The binder covers a mostly helical surface on an aminoglycoside phosphotransferase from Actinomycetes, where leucines and aromatic rings form a hydrophobic patch bordered by acidic side chains. It is an 88-residue minibinder that meets this surface with its second and third helices.

Target sequence: METSWGPADLDVAHCSTALALLHGVPEGMRFADRYLAAGGTLAEDGTAHLYWRLLDALGFAPDAEKVAVPWRELGRVDLTPSVLTRRLEGYIEALFDRYA

Starting binder: PSAAEKLEAIEAGDREAREIIAELRAAHRAGDPDAKEALRRRFQRLFKQMVDIIADSDDDPELTRLAKRRFLASMLDALRVMRELARQ

Backbone model:
């Protein structure tokens, strides 16, 4: 089934934001490269890709703890609200550096 | 558009982002999820406009750097507010 423009970029953005929250900014930045290397398709225009990444990060910000809660319950007590905020801020900065 | 016009558009977008954030705080206090969703969609449209302006500013590196810095600051502020409200 063919998806419309944007859904794949948003899915990659969502996974990338989750990785940045759970494993740090470098992991969040590498996912898009891994997706492309595995044969995935993303917007050819880097500005369009940046839009989806920023949109997801900002929309994800109020719900970041939902990603982290299961991991904290399994012992990842390092995933505090302050760590998640710091990682989101660093991720947005890295996105501007890479794609803007 | 001229470099000055692009900067004015960035500054107008920053003001709109602050307005959206203020309205989001009000919608949160009122417990109004439909208003919150409408404001989230307004953010989405604003962000697309701002990214397009930044992408179209390649002809003035200093303006591009300033616009990126202003937009980044607005996004970080919005992020912090959204996280603050979610934790209340």
């Amino acid at each position: 089934m063919e998806t419309s423009w944007g859904p794949a970029d948003l899915d990659v953005a969502h996974c990338s934001t989750a990785l940045a929250l759970l494993h740090g900014v470098p992991e969040g930045m590498r996912f898009a490269d891994r997706y492309l290397a595995a044969g995935g398709t993303l917007a050819e225009d880097g500005t369009a890709h940046l839009y989806w990444r920023l949109l997801d990060a900002l929309g994800f910000a109020p719900d970041a703890e939902k990603v982290a809660v299961p991991w904290r319950e399994l012992g990842r007590v390092d995933l505090t609200p302050s760590v998640l905020t710091r990682r989101l801020e660093g991720y947005i900065e890295a996105l501007f550096d890479r794609y803007a | 558009p001229s470099a000055a016009e692009k900067l004015e558009a960035i500054e107008a977008g920053d003001r709109e982002a602050r307005e959206i954030i203020a309205e989001l705080r009000a919608a949160h206090r009122a417990g109004d999820p439909d208003a919150k969703e409408a404001l989230r969609r307004r953010f989405q449209r604003l962000f697309k406009q701002m990214v397009d302006i930044i992408a179209d500013s390649d002809d003035d590196p200093e303006l591009t750097r300033l616009a990126k810095r202003r937009f980044l600051a607005s996004m970080l502020d919005a992020l912090r507010v959204m996280r603050e409200l979610a934790r209340q």

Nothing here is measured in a laboratory: the structures and outcomes are all computational predictions. Each round compares a variant with the reference, the best design so far, which at first is the starting binder. Every swap is in the binder.

Round 1. Near the end of helix 3, binder Ala86 rests on target Pro62, and binder Arg87 on target Pro81. If A86D/R87K is the only difference from the reference, does predicted binding stay the same?

Result: No, it is predicted to decrease. The variant cannot be placed reliably on the target, so its contacts are unknown. An aspartate may be costly to strip of water beside a proline ring, but either swap could be responsible.

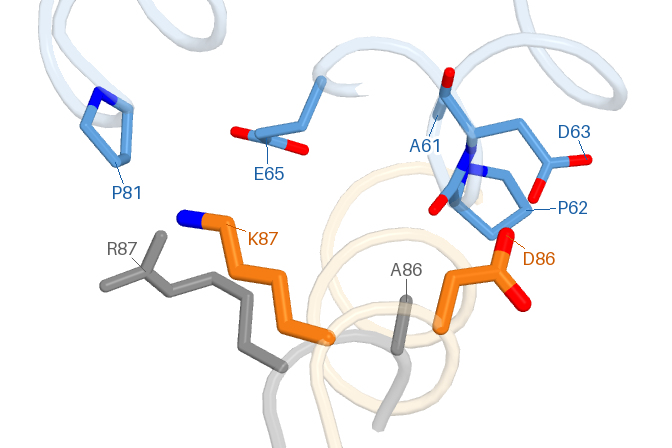
A86D/R87K near target Pro62, Glu65 and Pro81, with old side chains in gray, new ones in orange and target residues in blue. The close-ups each come from a single predicted structure, whose polar contacts are dashed; the description keeps to bonds found in a majority of the models.

Round 2. Binder Met75, in helix 3, lies against target Leu54, Leu58 and Phe96. Does M75I hurt or help modelled binding?

Result: It helps greatly in the prediction, and the variant becomes the reference. Ile75 keeps those partners and adds target Ile92, while binder Leu79 reaches target Leu58 and binder Met82 reaches target Ala61. The shorter, less flexible side chain may let the helix settle more snugly onto the patch.

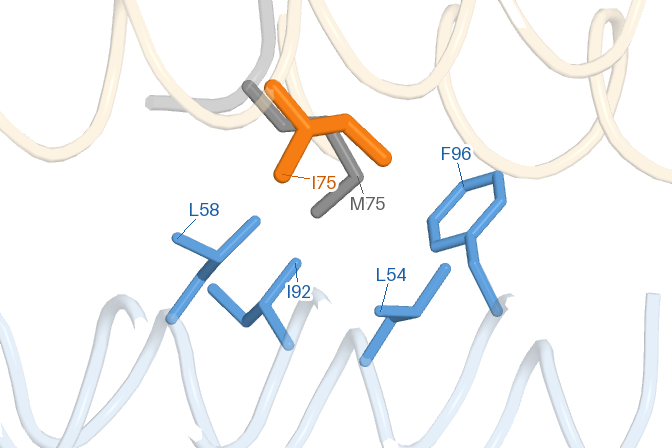
M75I among target Leu54, Leu58, Ile92 and Phe96.

Round 3. Binder Lys48, in helix 2, only grazes target Tyr51. Is the binder expected to bind better or worse after K48F?

Result: Much worse, by the prediction. No dependable bound arrangement emerges, so contacts cannot explain the loss. Pairing aromatic rings sounds attractive, but a rigid phenylalanine may not fit where a flexible lysine can bend toward water.

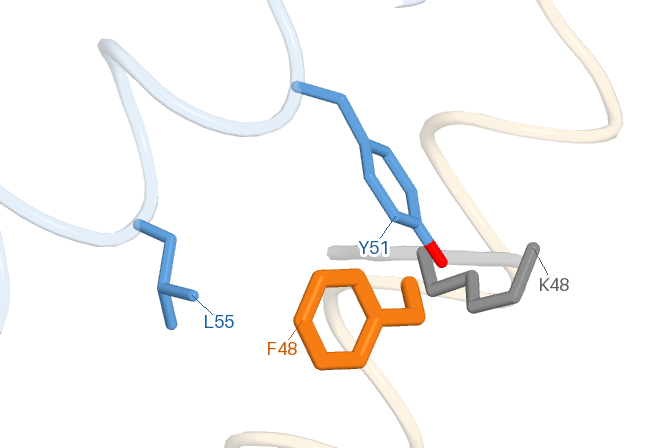
K48F beside target Tyr51 and Leu55.

Round 4. Binder Gln44, in helix 2, touches target Leu55, while binder Arg80, in helix 3, lies against target Glu89 and forms a salt bridge with it. Does Q44V/R80H show enhanced computed affinity over the reference?

Result: No, computed affinity is diminished. Val44 just brushes target Tyr51 and Leu55, and His80 stays against target Glu89 with a hydrogen bond in place of the salt bridge. Binder Leu79 also loses target Leu58. Looser packing and the missing charge pair are both plausible causes, and this round cannot separate them.

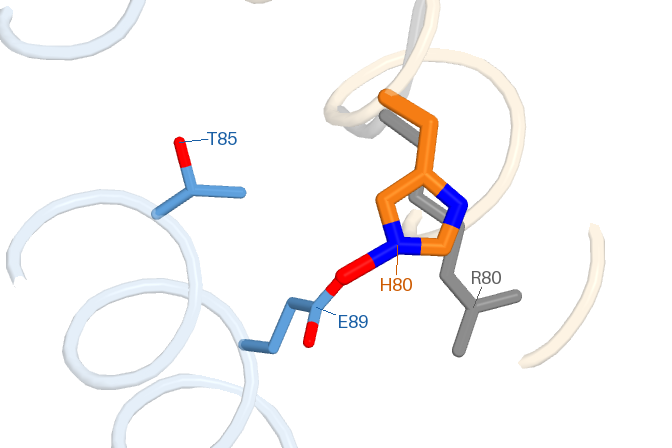
R80H near target Thr85 and Glu89.

Round 5. Binder Arg83, in helix 3, hydrogen-bonds to target Thr85 and to the backbones of target Ala61 and Pro81. It also lies against Ala61 and Thr85 and forms a salt bridge with target Glu65. Does R83H reduce the binder's predicted hold?

Result: Yes, the predicted hold is sharply reduced, and the binder's placement becomes uncertain. Histidine is shorter and mostly uncharged, so it probably cannot span the network that arginine's long chain and guanidinium group tie together.

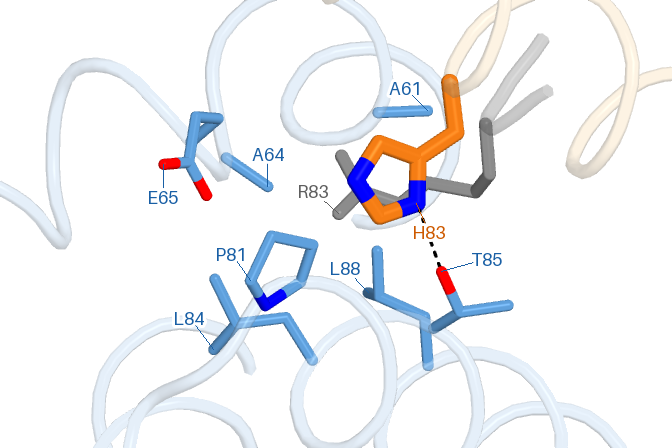
R83H with target Ala61, Glu65, Pro81 and Thr85.

Round 6. Binder Leu72, in helix 3, nestles against target Ile92, Glu93 and Phe96. With L72Y as the only change, is binding expected to remain the same?

Result: No, it is expected to fall steeply. The modelled complex is too uncertain to show new contacts. Tyrosine's ring and hydroxyl may be too bulky or too polar for the space that leucine fills.

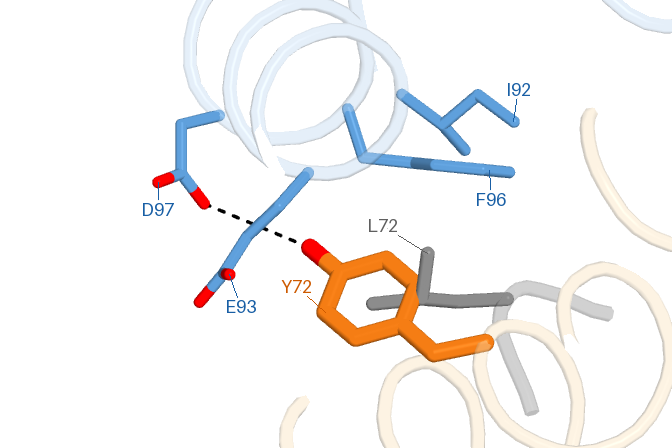
L72Y beside target Ile92, Glu93, Phe96 and Asp97.

Round 7. The reference still has Leu72 against target Ile92, Glu93 and Phe96. Does L72V, which brings a smaller hydrophobic side chain, hurt or help predicted binding?

Result: It hurts predicted binding badly, again leaving no trustworthy placement. Valine may fall short of the target, and its branching near the backbone suits a helix less well. Together with the tyrosine result, this suggests a site particular about size and shape.

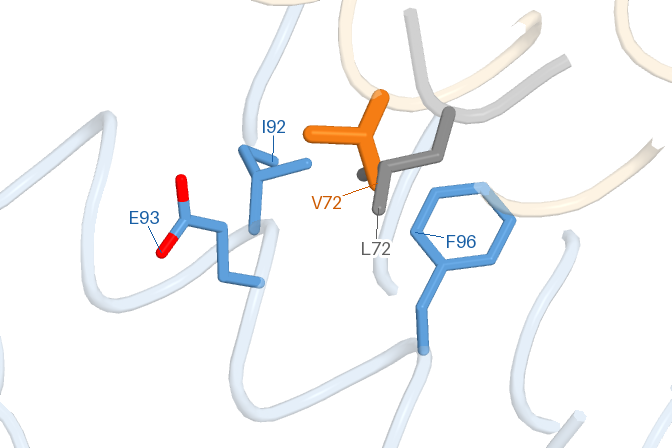
L72V beside target Ile92, Glu93 and Phe96.

Round 8. Binder Arg80 holds its salt bridge with target Glu89. Should the modelled binder bind better or worse after R80A?

Result: Worse, according to the prediction. Ala80 makes no lasting contact, binder Val51 loses target Tyr51, and binder Arg83 no longer packs against target Thr85. Because this swap comes alone, it suggests that reaching target Glu89 helps steady the interface.

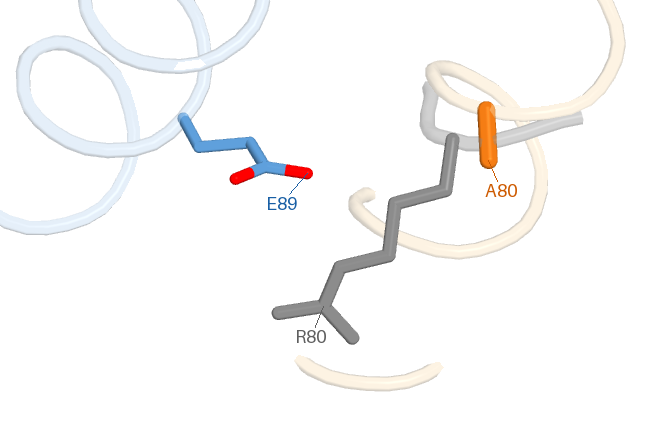
R80A opposite target Glu89.

Round 9. Binder Ala55, in helix 2, touches target Thr47, and binder Phe71, in helix 3, leans on target Phe96. Does A55N/F71A have higher predicted affinity than the reference?

Result: No, predicted affinity is lower. Asn55 still meets target Thr47, but Ala71 has no stable partner, and binder Val51 loses target Thr47 and Tyr51. Removing the aromatic contact is a likely cost, although the larger asparagine could also be nudging helix 2 away.

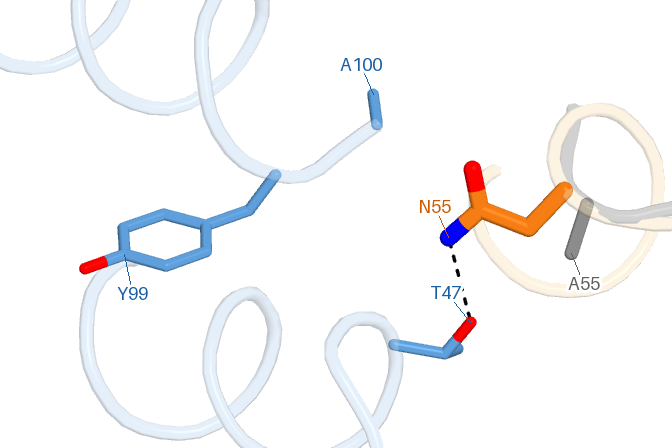
A55N near target Thr47, Tyr99 and Ala100, with the old binder laid onto the new pose.

Round 10. Binder Arg70 sits in helix 3 without any persistent target contact. Does R70D loosen the binder's computed hold?

Result: Yes, the computed hold is reduced. Asp70 also stays clear of the target, and binder Met82 even gains target Pro62, so contacts do not explain the drop. Perhaps the charge reversal is unwelcome near an acidic target, or aspartate weakens the helix.

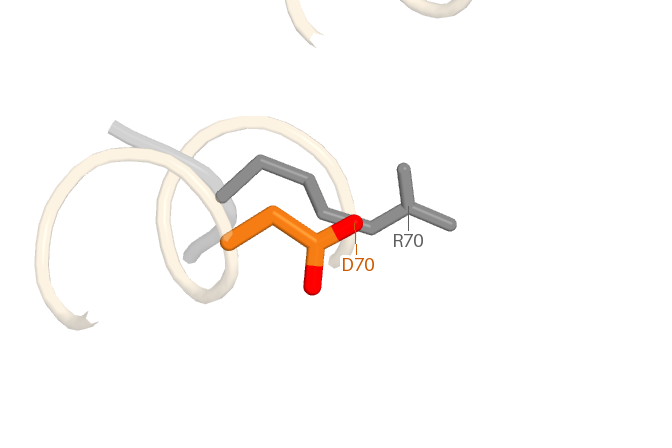
R70D, with no target residue close enough to draw.

Round 11. Binder Asp58, in helix 2, has no regular partner on the target. If D58R is the only difference from the reference, does modelled binding remain the same?

Result: No, modelled binding increases greatly, and the new reference carries M75I/D58R. Binder Arg58 forms a salt bridge with Asp45 in a target loop. The long, positive side chain probably turns a mild repulsion into an attraction and extends the interface.

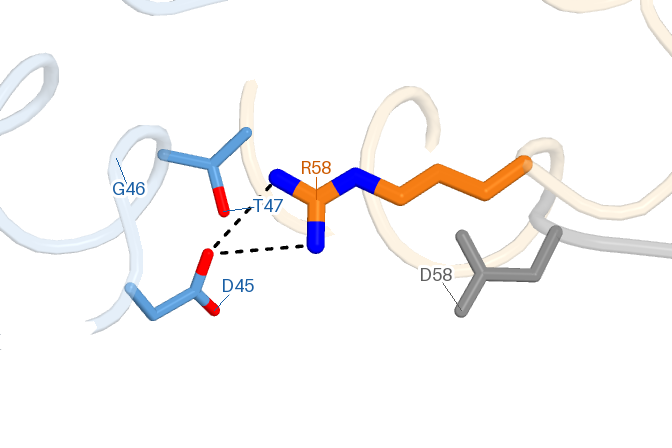
D58R near target Asp45, Gly46 and Thr47.

Round 12. Binder Phe47, in helix 2, presses on target Tyr51, Leu54, Leu55 and Leu58, while binder Arg87 touches target Pro81. Does F47L/R87L hurt or help expected binding?

Result: It helps in the prediction, and both swaps join the reference. Leu47 keeps the old partners except target Leu55, and Leu87 lies against target Glu65 and Pro81. Binder Phe43 gains target Leu58, while binder Ile75 loses target Leu54. A smaller residue at 47 may ease the fit, or leucine at 87 may suit the proline better, but neither swap can take the credit alone.

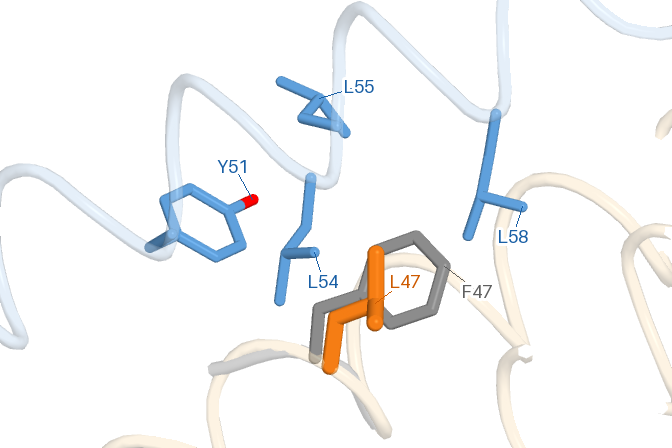
F47L among target Tyr51, Leu54, Leu55 and Leu58.

Round 13. Binder Phe43, in helix 2, now touches target Leu58. Is binding predicted to be better or worse after F43L?

Result: Neither, it is predicted to be similar, so the reference stays. Leu43 keeps the contact, and binder Met82 picks up target Leu58 and Pro62. An aromatic ring appears unnecessary here.

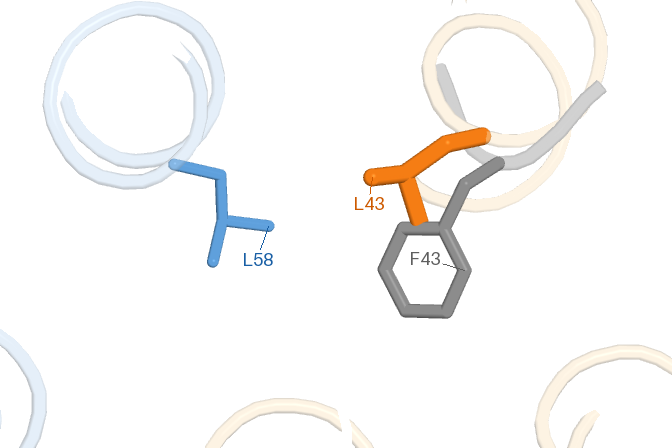
F43L beside target Leu58.

Round 14. Binder Ile75 sits against target Leu58, Ile92 and Phe96. Does I75T show enhanced modelled affinity over the reference?

Result: No, modelled affinity is comparable, and Ile75 stays. Thr75 meets the same partners, and binder Leu79 adds target Ile92. Threonine and isoleucine both branch at the beta carbon, unlike methionine, so a compact shape may matter more here than being wholly nonpolar.

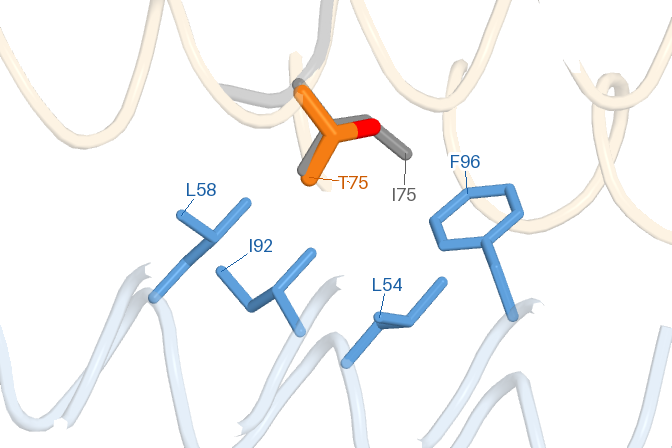
I75T among target Leu54, Leu58, Ile92 and Phe96.

Round 15. The reference retains Phe43 against target Leu58. Does F43G, which removes the side chain altogether, weaken the predicted hold?

Result: No, the predicted hold is about the same, and the swap is not kept. Gly43 loses touch with the target, but binder Met82 reaches target Leu58 and may compensate. As with leucine at this position, the result suggests that the ring adds little despite its visible contact.

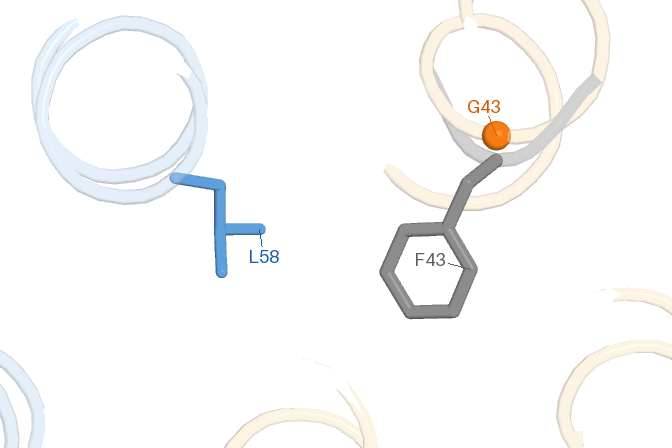
F43G beside target Leu58.

Round 16. Binder Ser74, in helix 3, makes no sustained contact with the target. With S74D as the only change, does computed binding stay the same?

Result: Yes, computed binding is much the same, and the reference stands. Asp74 finds no target partner either. The salt bridge from binder Arg58 to target Asp45 disappears, and the contacts do not explain why this costs so little. The earlier gain from D58R may owe something to broader charge effects.

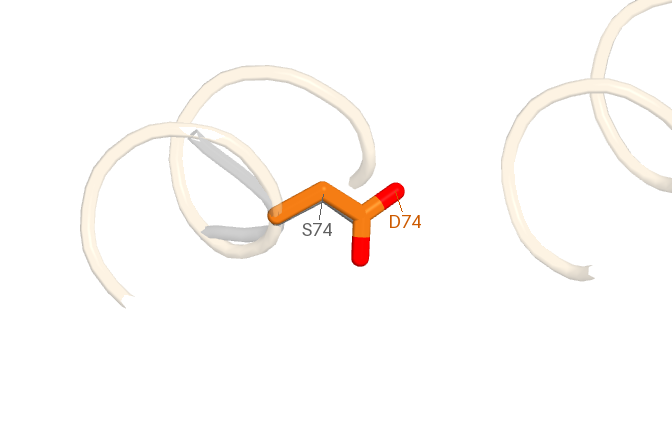
S74D, with no target residue near enough to show.

Round 17. Binder Arg80 still lies along target Glu89 in a salt bridge. Does R80N hurt or help predicted binding?

Result: Neither, predicted binding is similar, and Arg80 stays. Asn80 hydrogen-bonds to target Glu89, so a neutral polar contact, which alanine cannot offer, may be enough. Histidine also makes such a bond in a lower-ranked variant, but there it comes with Q44V and on an earlier reference.

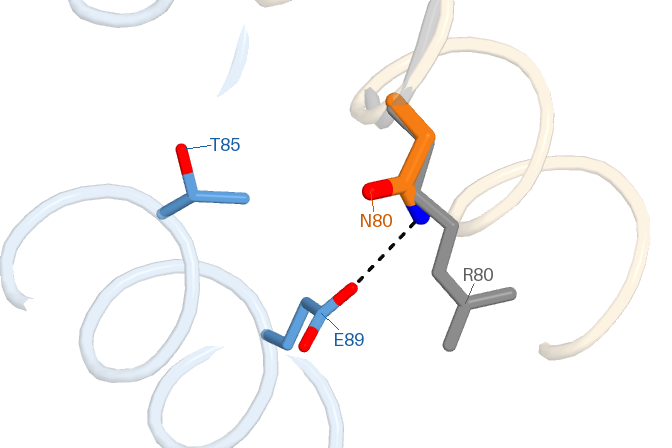
R80N near target Thr85 and Glu89.

The best design overall is the round 12 variant, which carries F47L/D58R/M75I/R87L. It is predicted to bind far better than the start, with a confidently modelled interface.

Its sequence: PSAAEKLEAIEAGDREAREIIAELRAAHRAGDPDAKEALRRRFQRLLKQMVDIIADSRDDPELTRLAKRRFLASILDALRVMRELALQ

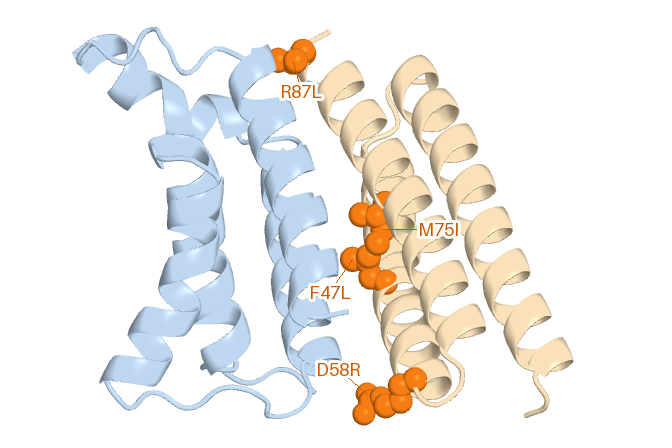
The whole final complex, with the target in pale blue, the binder in pale orange and side chains that differ from the start as orange spheres.

For this target, the predictions favor closely fitted side chains over the patch formed by target Tyr51, Leu54, Leu58, Ile92 and Phe96. On the binder, that means leucine at 72 and a compact, beta-branched residue at 75. Leucines at binder positions 47 and 87 are favored as a pair, and support for keeping Phe71 likewise comes only from a paired swap. Binder Val51, Leu76 and Leu79 add packing but go untested, while position 43 is forgiving.

Around the patch, the predictions favor answering the target's acidic groups: binder Arg83 for target Glu65 and the nearby backbone, binder Arg58 near target Asp45, and arginine or asparagine at binder position 80 for target Glu89. They argue against giving the binder tyrosine or valine at 72, histidine at 83, phenylalanine at 48, alanine at 80, or aspartate at 70, even though that last position makes no lasting contact with the target.